# Mutational analysis of a nanobody designed against a DinB-like protein

The target is a DinB-like domain-containing protein from *Mucilaginibacter*.

Target sequence: MNIASERRAIDEALNRYRRLIDDISDERFIQTPLNGGWSYAEVYDHVLKATLKASIALERCTNNVCPPTKDGPTLAGYYILLTGSFPPFKVKASPEMEADVKRIDKEEAKNLIVKVRKRIDGIVGTIKNAKPQWRYKHPRMGMLNAGQWLKFIRIHLQHHLKQLERIRESFNRN

Starting nanobody, numbered sequentially along the chain: QVQLVESGGGLVQVGGSLRLSCVVSGSDSFYDLIGWYRQAPGKRREMVADIDDRDSTFYAGSVKGRFTISRDNAKKTSYLQMNNVKPEDTGVYYCRLFDGEDYWGQGTQVTVSS

In silico complex, binder last:
């Protein structure tokens, strides 16, 4: 696991999230795409809040108070960590995830990007102190250590950038 | 402005119980995590327990089974129930709130006597 590489990829992804906001009108940002699904606003809300929540799991893995475990990632977890991609099959959002998503405005999205960047910068240095057996459960990926949580954050951010691009293409088909 | 005020600290006998409270004021939004940390003289501040916005709890191994963290959203209050306390539980207990940024209380002293 190369932590510096993951951190750089996260920074680059956050820069792309930030730049994309400037290319979207306020009206389009909250607009539901013609084919349904999440608006830009809902994707930003989801992914940035999910990153903050994942960072809590990461932090829990960096404390020497974390109980060690031999348990590891699930098969799906290993696939995601190894390939850097979610599986090709559709994965439904949980009912809790759908209920939590909000149409935030562009200023809220920008503020969340700043919070996420500050949070990642503040916790990434602690990963070097975490033992590999200090793990915290991801509902689908199983028991992940601090480095694997950081890698998940990068993968998840990049996954939703692809979704935002699809939304942009759906609006630009004229 | 967010303020955190701890209360409930004091002197407690080994094996006894004590309940700490942290009242949050000045916040209009929910938070991602609220927790308790402690610091003994000459030592680094260490995590004791936390609870996230989905009521998922996390405990230091040294307190698991003895301490319970909870919250009451209506009162904007978090509680740390300390049971079967030990001399090593002595220290200043700090409340922490995380909503993308960290906020800390002023601390409350807990002293465990034999």
């Amino acid at each position: 696991m190369n932590i510096a590489s993951e951190r750089r990829a996260i920074d680059e992804a956050l820069n792309r999230y930030r730049r994309l906001i400037d290319d979207i009108s306020d009206e389009r940002f909250i607009q539901t795409p013609l084919n349904g699904g999440w608006s830009y606003a809902e994707v930003y809300d989801h992914v940035l809040k999910a990153t903050l929540k994942a960072s809590i799991a990461l932090e829990r893995c960096t404390n020497n108070v974390c109980p060690p475990t031999k348990d590891g990632p699930t098969l799906a977890g290993y696939y995601i960590l190894l390939t850097g991609s979610f599986p090709p099959f559709k994965v439904k959002a949980s009912p809790e995830m759908e209920a939590d998503v909000k149409r935030i405005d562009k200023e809220e999205a920008k503020n969340l990007i700043v919070k996420v960047r500050k949070r990642i910068d503040g916790i990434v240095g602690t990963i070097k102190n975490a033992k590999p057996q200090w793990r915290y459960k991801h509902p689908r990926m199983g028991m992940l250590n601090a480095g694997q949580w950081l890698k998940f954050i990068r993968i998840h951010l990049q996954h939703h950038l692809k979704q935002l691009e699809r939304i942009r293409e759906s609006f630009n088909r004229n | 402005q967010v303020q955190l005020v701890e209360s409930g600290g004091g002197l407690v006998q080994v094996g006894g119980s004590l309940r700490l409270s942290c009242v949050v004021s000045g916040s209009d939004s929910f938070y991602d995590l609220i927790g308790w940390y402690r610091q003994a003289p000459g030592k680094r501040r260490e995590m004791v327990a936390d609870i996230d916005d989905r009521d998922s709890t996390f405990y230091a191994g040294s307190v698991k089974g003895r301490f319970t963290i909870s919250r009451d959203n209506a009162k904007k209050t978090s509680y740390l129930q300390m049971n079967n306390v030990k001399p090593e539980d002595t220290g200043v207990y700090y409340c922490r709130l995380f909503d993308g940024e960290d906020y800390w209380g002023q601390g409350t002293q807990v002293t465990v006597s034999s």

All structures and changes in binding described here come from computation, and none has been measured.

## 1. G100L

The CDR3 mutation G100L is predicted to be severely damaging. In the starting design, binder G100 only grazes target L52 and K115, and with leucine in its place the complex cannot be modelled with confidence. The loop may depend on the flexibility or small size of glycine. The starting design remains the current lead.

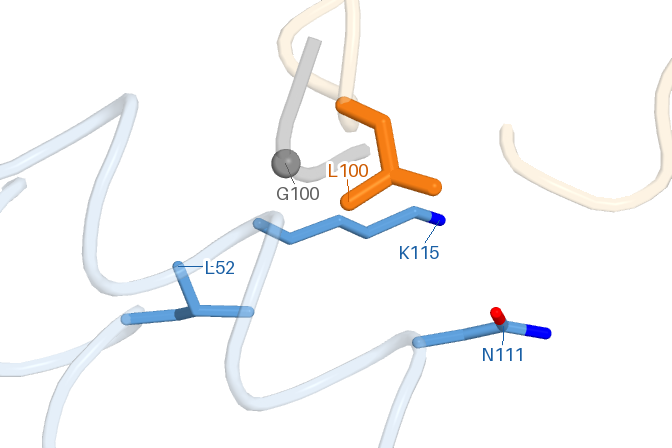
G100L laid onto the starting pose near target L52, N111 and K115, with the old residue in gray, the new side chain in orange and target residues in blue. Dashes in these pictures mark polar contacts in a single prediction; the text counts only contacts that most of the models share.

## 2. D52E/R96K/G100Q

Combining D52E in CDR2 with R96K and G100Q in CDR3 gives a far poorer predicted binder. In the current lead, binder D52 forms a salt bridge with target R60, while binder R96 pairs with target E59 and lies near the like-charged R119. Both charges are retained, but their reach and geometry change, and glycine 100 is again replaced. No reliable pose emerges, and the loss cannot be assigned to any one mutation.

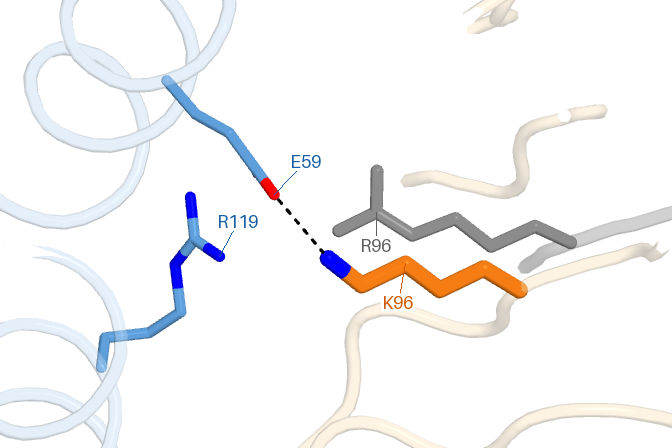
The R96K mutation beside target E59 and R119.

## 3. F98H

The predicted effect of F98H, in CDR3, is negative. Binder F98 rests against target I56 and R119. Histidine keeps the R119 contact and adds a hydrogen bond to it, but no longer packs against I56. Elsewhere, binder R54 gains a salt bridge to target D100. The new polar contacts apparently do not compensate for exchanging a hydrophobic ring for a smaller, more polar one.

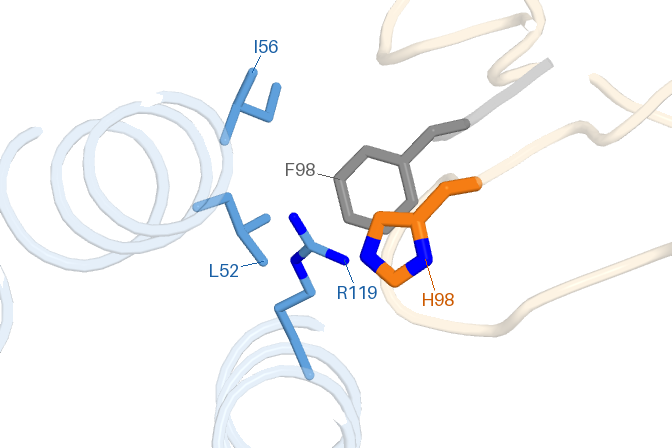
F98H with target L52, I56 and R119.

## 4. D32T/R96I/F98D

D32T in CDR1, together with R96I and F98D in CDR3, is predicted to destabilize the complex greatly. Binder D32 makes only glancing contact with target L52, K53 and I56. The other two mutations remove the charge that pairs with target E59 and replace the ring lying on target I56 and R119 with a carboxylate. Either could be costly, but the design has no dependable pose and the three effects cannot be separated.

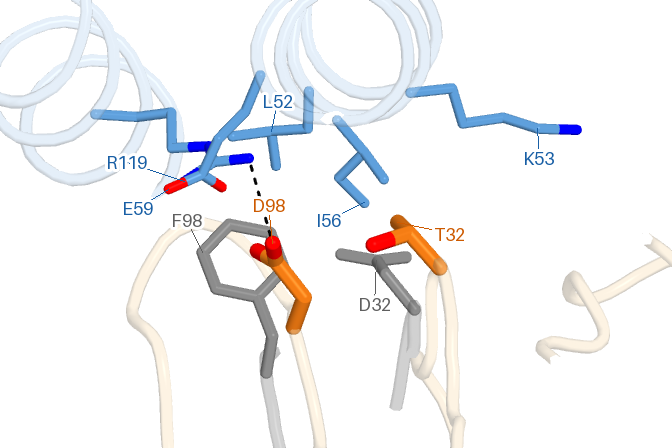
F98D and D32T among target L52, K53, I56, E59 and R119.

## 5. D50V

The CDR2 mutation D50V is far inferior by the score. Binder D50 forms a salt bridge with target R60, which a nonpolar valine cannot reproduce, and the model no longer settles on a convincing binding mode. Binder D52, which engages the same arginine, appears insufficient on its own.

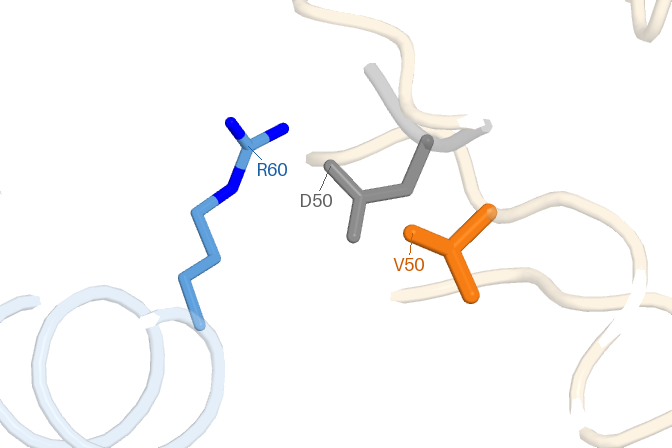
D50V opposite target R60.

## 6. G100Y

G100Y yields a poorer predicted binder. Where glycine scarcely reaches the target, tyrosine packs against target N111 and K115. Binder F98 gains contact with K115 but leaves target I56, and salt bridges appear from binder D32 to K115 and from binder R54 to target D100. A side chain at position 100 may disturb the seating of CDR3, although bulk alone cannot be the explanation, since the smaller leucine fares worse.

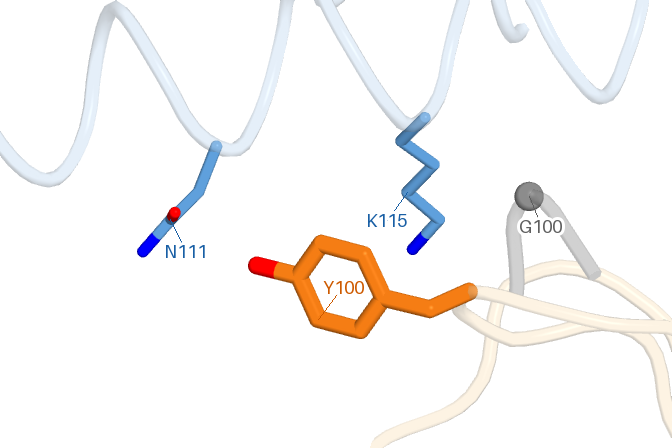
G100Y near target N111 and K115, with the earlier binder laid onto the new pose.

## 7. F98W

F98W is predicted to be tolerated, with essentially no net change. The larger ring keeps the contact with target R119 and trades I56 for L52 and K115. Binder D32 and E101 gain salt bridges to target K115 and K118, respectively, and binder M47 meets target N63, while the bridge from binder D52 to target R60 is lost. Unlike histidine, tryptophan may offer enough nonpolar surface to offset leaving I56. The starting design is still the current lead.

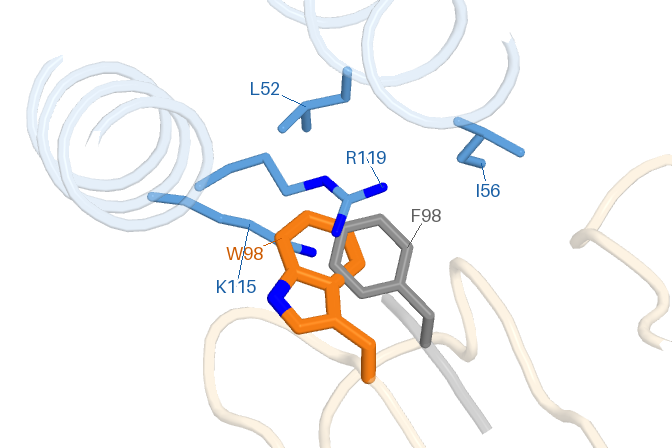
F98W with target L52, I56, K115 and R119.

## 8. I34M

The CDR1 mutation I34M is predicted to be advantageous. Neither isoleucine nor methionine makes a persistent contact with the target, so the contacts do not explain the gain. An indirect effect on the packing of the nanobody beneath its loops is possible. This design becomes the current lead.

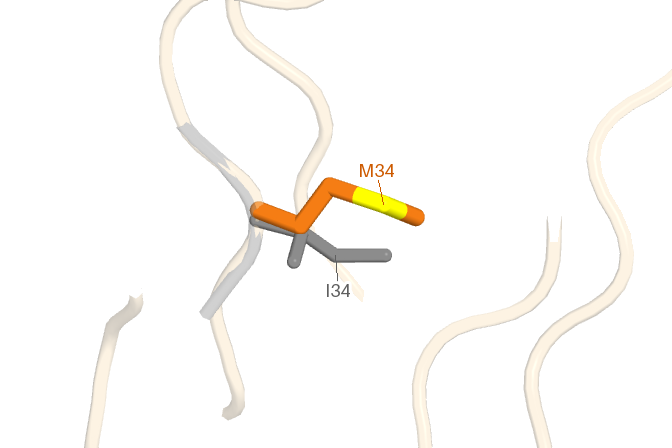
I34M, with no target residue near enough to be drawn.

## 9. D50Y

On the I34M background, D50Y has a strongly negative predicted effect. Tyrosine removes the salt bridge from binder D50 to target R60, and no credible pose is found. Because a small aliphatic residue and a large aromatic one give the same result, the missing negative charge is the likeliest cause.

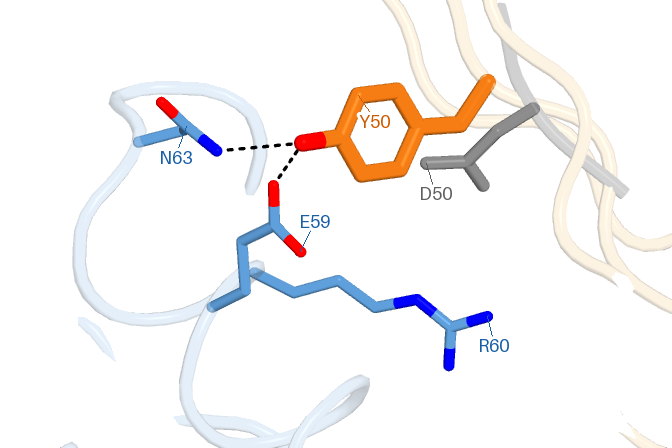
D50Y near target E59, R60 and N63.

## 10. F58M

F58M, in CDR2, is predicted to stabilize the complex. Methionine packs against the same target residues as phenylalanine does in the current lead, namely R60, V65 and C66, and binder M47 in the framework gains contact with V65. A flexible hydrophobic chain may fit this junction of helix and loop better than a rigid ring. The current lead now carries I34M/F58M.

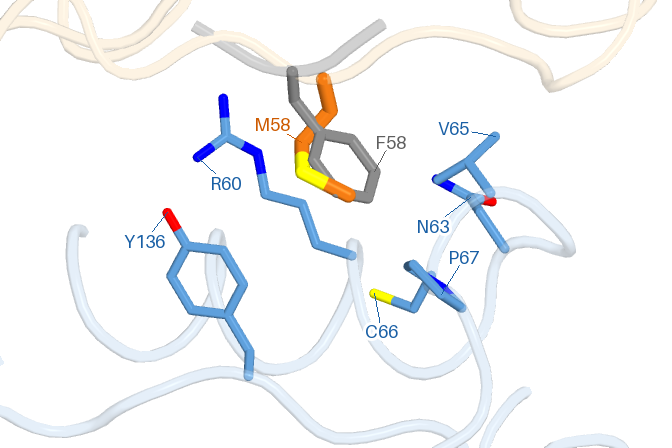
F58M with target R60, N63, V65, C66, P67 and Y136.

## 11. L33D

Introducing L33D into CDR1 makes a much poorer predicted binder. Aspartate still lies against target I56, as leucine does, and binder S56 loses a hydrogen bond to target R60. In this pose the new carboxylate meets a hydrophobic side chain and gains no salt bridge, which probably leaves the cost of shedding its water unpaid.

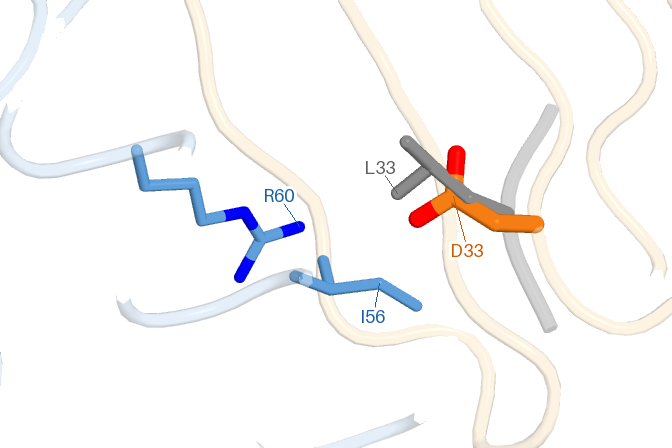
L33D beside target I56 and R60.

## 12. F98L/E101D/D102L

The CDR3 combination F98L/E101D/D102L is predicted to be highly damaging. Leucine at binder position 98 retains target R119 but loses I56. Binder D101 gains a salt bridge to target K118, where glutamate has no stable contact, whereas L102 gives up the faint contact of D102 with R119 and finds no replacement. The bridge from binder D53 to target K53 also disappears. Reduced coverage of I56 may contribute, but no mutation is isolated here.

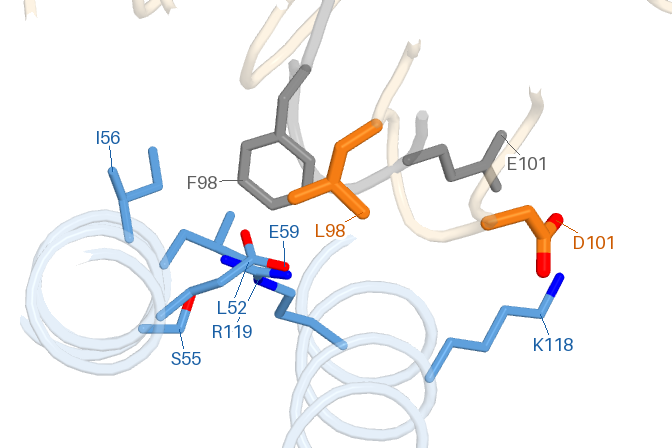
F98L and E101D with target L52, S55, I56, E59, K118 and R119.

## 13. L33D/F98L/D102L

L33D/F98L/D102L is a better predicted binder than the current lead. The pose shifts, and each mutated residue takes on a different role. Binder position 33 exchanges its packing on target I56 for a salt bridge with R60. Binder position 98 moves from target I56 and R119 to K53. Binder L102, replacing an aspartate that only brushes R119, now covers target L52, I56 and R119.

The framework also engages more closely, with binder Y37 packing against target E59 and binder M47 against E59 and R60. In exchange, R60 loses its salt bridge with binder D52 and its hydrogen bonds with binder S56.

All three mutations appear in the damaging designs 11 or 12, which suggests that they depend on one another. In the shifted pose, the aspartate finds a positive partner while L102 takes over the hydrophobic surface vacated by positions 33 and 98. The three are carried forward together, alongside I34M/F58M.

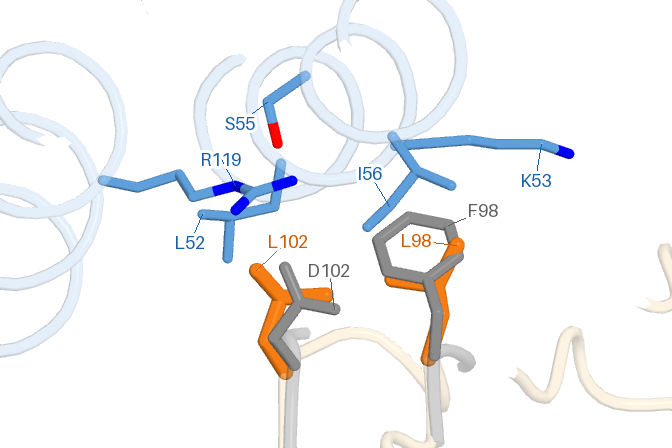
F98L and D102L with target L52, K53, S55, I56 and R119, the earlier binder being laid onto the new pose.

## 14. D33N/L98F/G100L

Against the new lead, D33N/L98F/G100L is markedly inferior by the score. The neutral N33 of the binder loses the salt bridge to target R60 and lies on I56. Binder F98 leaves target K53 for L52, I56 and R119, and binder L100 packs against target K49, L52 and L112, where glycine only skims the first two.

The pose shifts again, restoring earlier contacts from binder D52 and S56 to target R60 and from binder R96 to target E59. However, binder Y37 loses its hydrogen bond and packing with E59, and binder M47 also lets go of that residue. The result is consistent with a need for D33 in the lead's pose and for glycine at 100, though neither is tested separately.

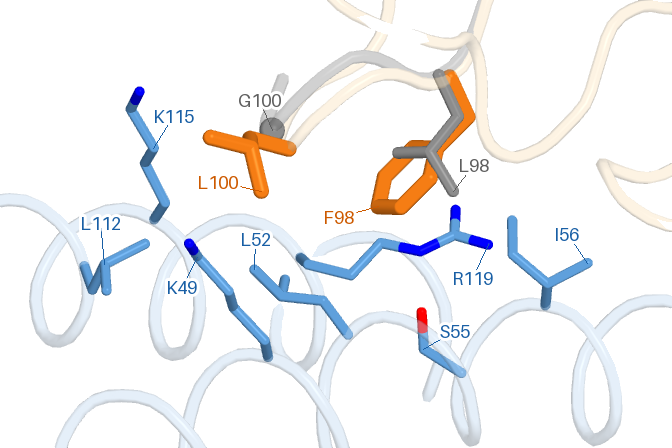
L98F and G100L with target K49, L52, I56, L112, K115 and R119, the earlier binder being laid onto the new pose.

## 15. E101D

The predicted effect of E101D, in CDR3, is neutral. In the current lead, binder E101 packs against target L112 and forms a salt bridge with K115. The shorter aspartate keeps that bridge and packs against K115, but leaves L112 and sits near the like-charged target E108. Binder L102 gains a backbone hydrogen bond to K115. These changes seem to cancel, and E101 is retained.

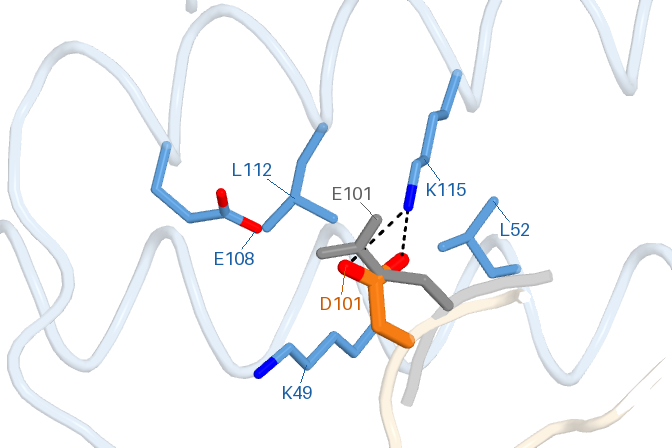
E101D with target K49, L52, E108, L112 and K115.

## What the target favors in a binder

The best design overall is design 13, carrying L33D/I34M/F58M/F98L/D102L. It is a far better predicted binder than the starting nanobody, and its interface is modelled with confidence.

Final sequence: QVQLVESGGGLVQVGGSLRLSCVVSGSDSFYDDMGWYRQAPGKRREMVADIDDRDSTMYAGSVKGRFTISRDNAKKTSYLQMNNVKPEDTGVYYCRLLDGELYWGQGTQVTVSS

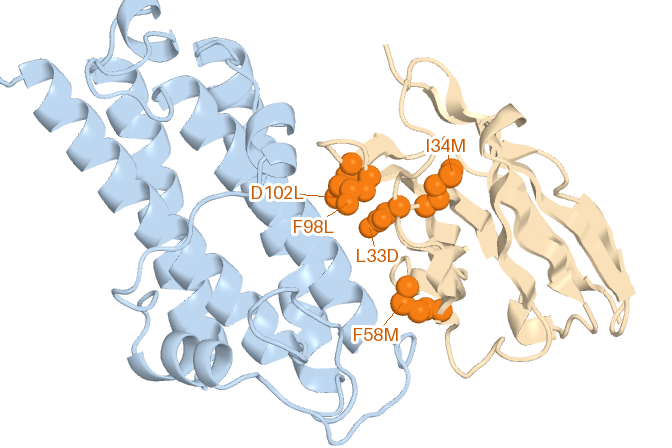
The final complex, with the target in pale blue, the binder in pale orange and the side chains that differ from the start as orange spheres.

The predictions favor acidic side chains facing the target's basic residues. Target R60 is held by binder D50 and D33, and the evidence is clearest for D50, where both uncharged replacements are severely damaging. Binder D53 pairs with target K53, and either glutamate or aspartate at binder position 101 serves target K115. Binder Y37 and D52 add hydrogen bonds to target E59 and Y136, respectively.

The predictions also favor hydrophobic cover in two regions. Binder L102 lies across target L52, I56 and R119, with binder R96 also on I56 and L98 nearby on target K53. Around target R60 and V65, binder M47 and M58 supply flexible nonpolar chains. Methionine is preferred at binder position 34 as well, without touching the target.

The models disfavor removing the charge at binder position 50, replacing glycine 100, and putting a polar residue against target I56 without other hydrophobic cover. Additional contacts do not by themselves improve predicted binding, and L33D/F98L/D102L is supported only as a set, in the pose that gives each residue a suitable partner.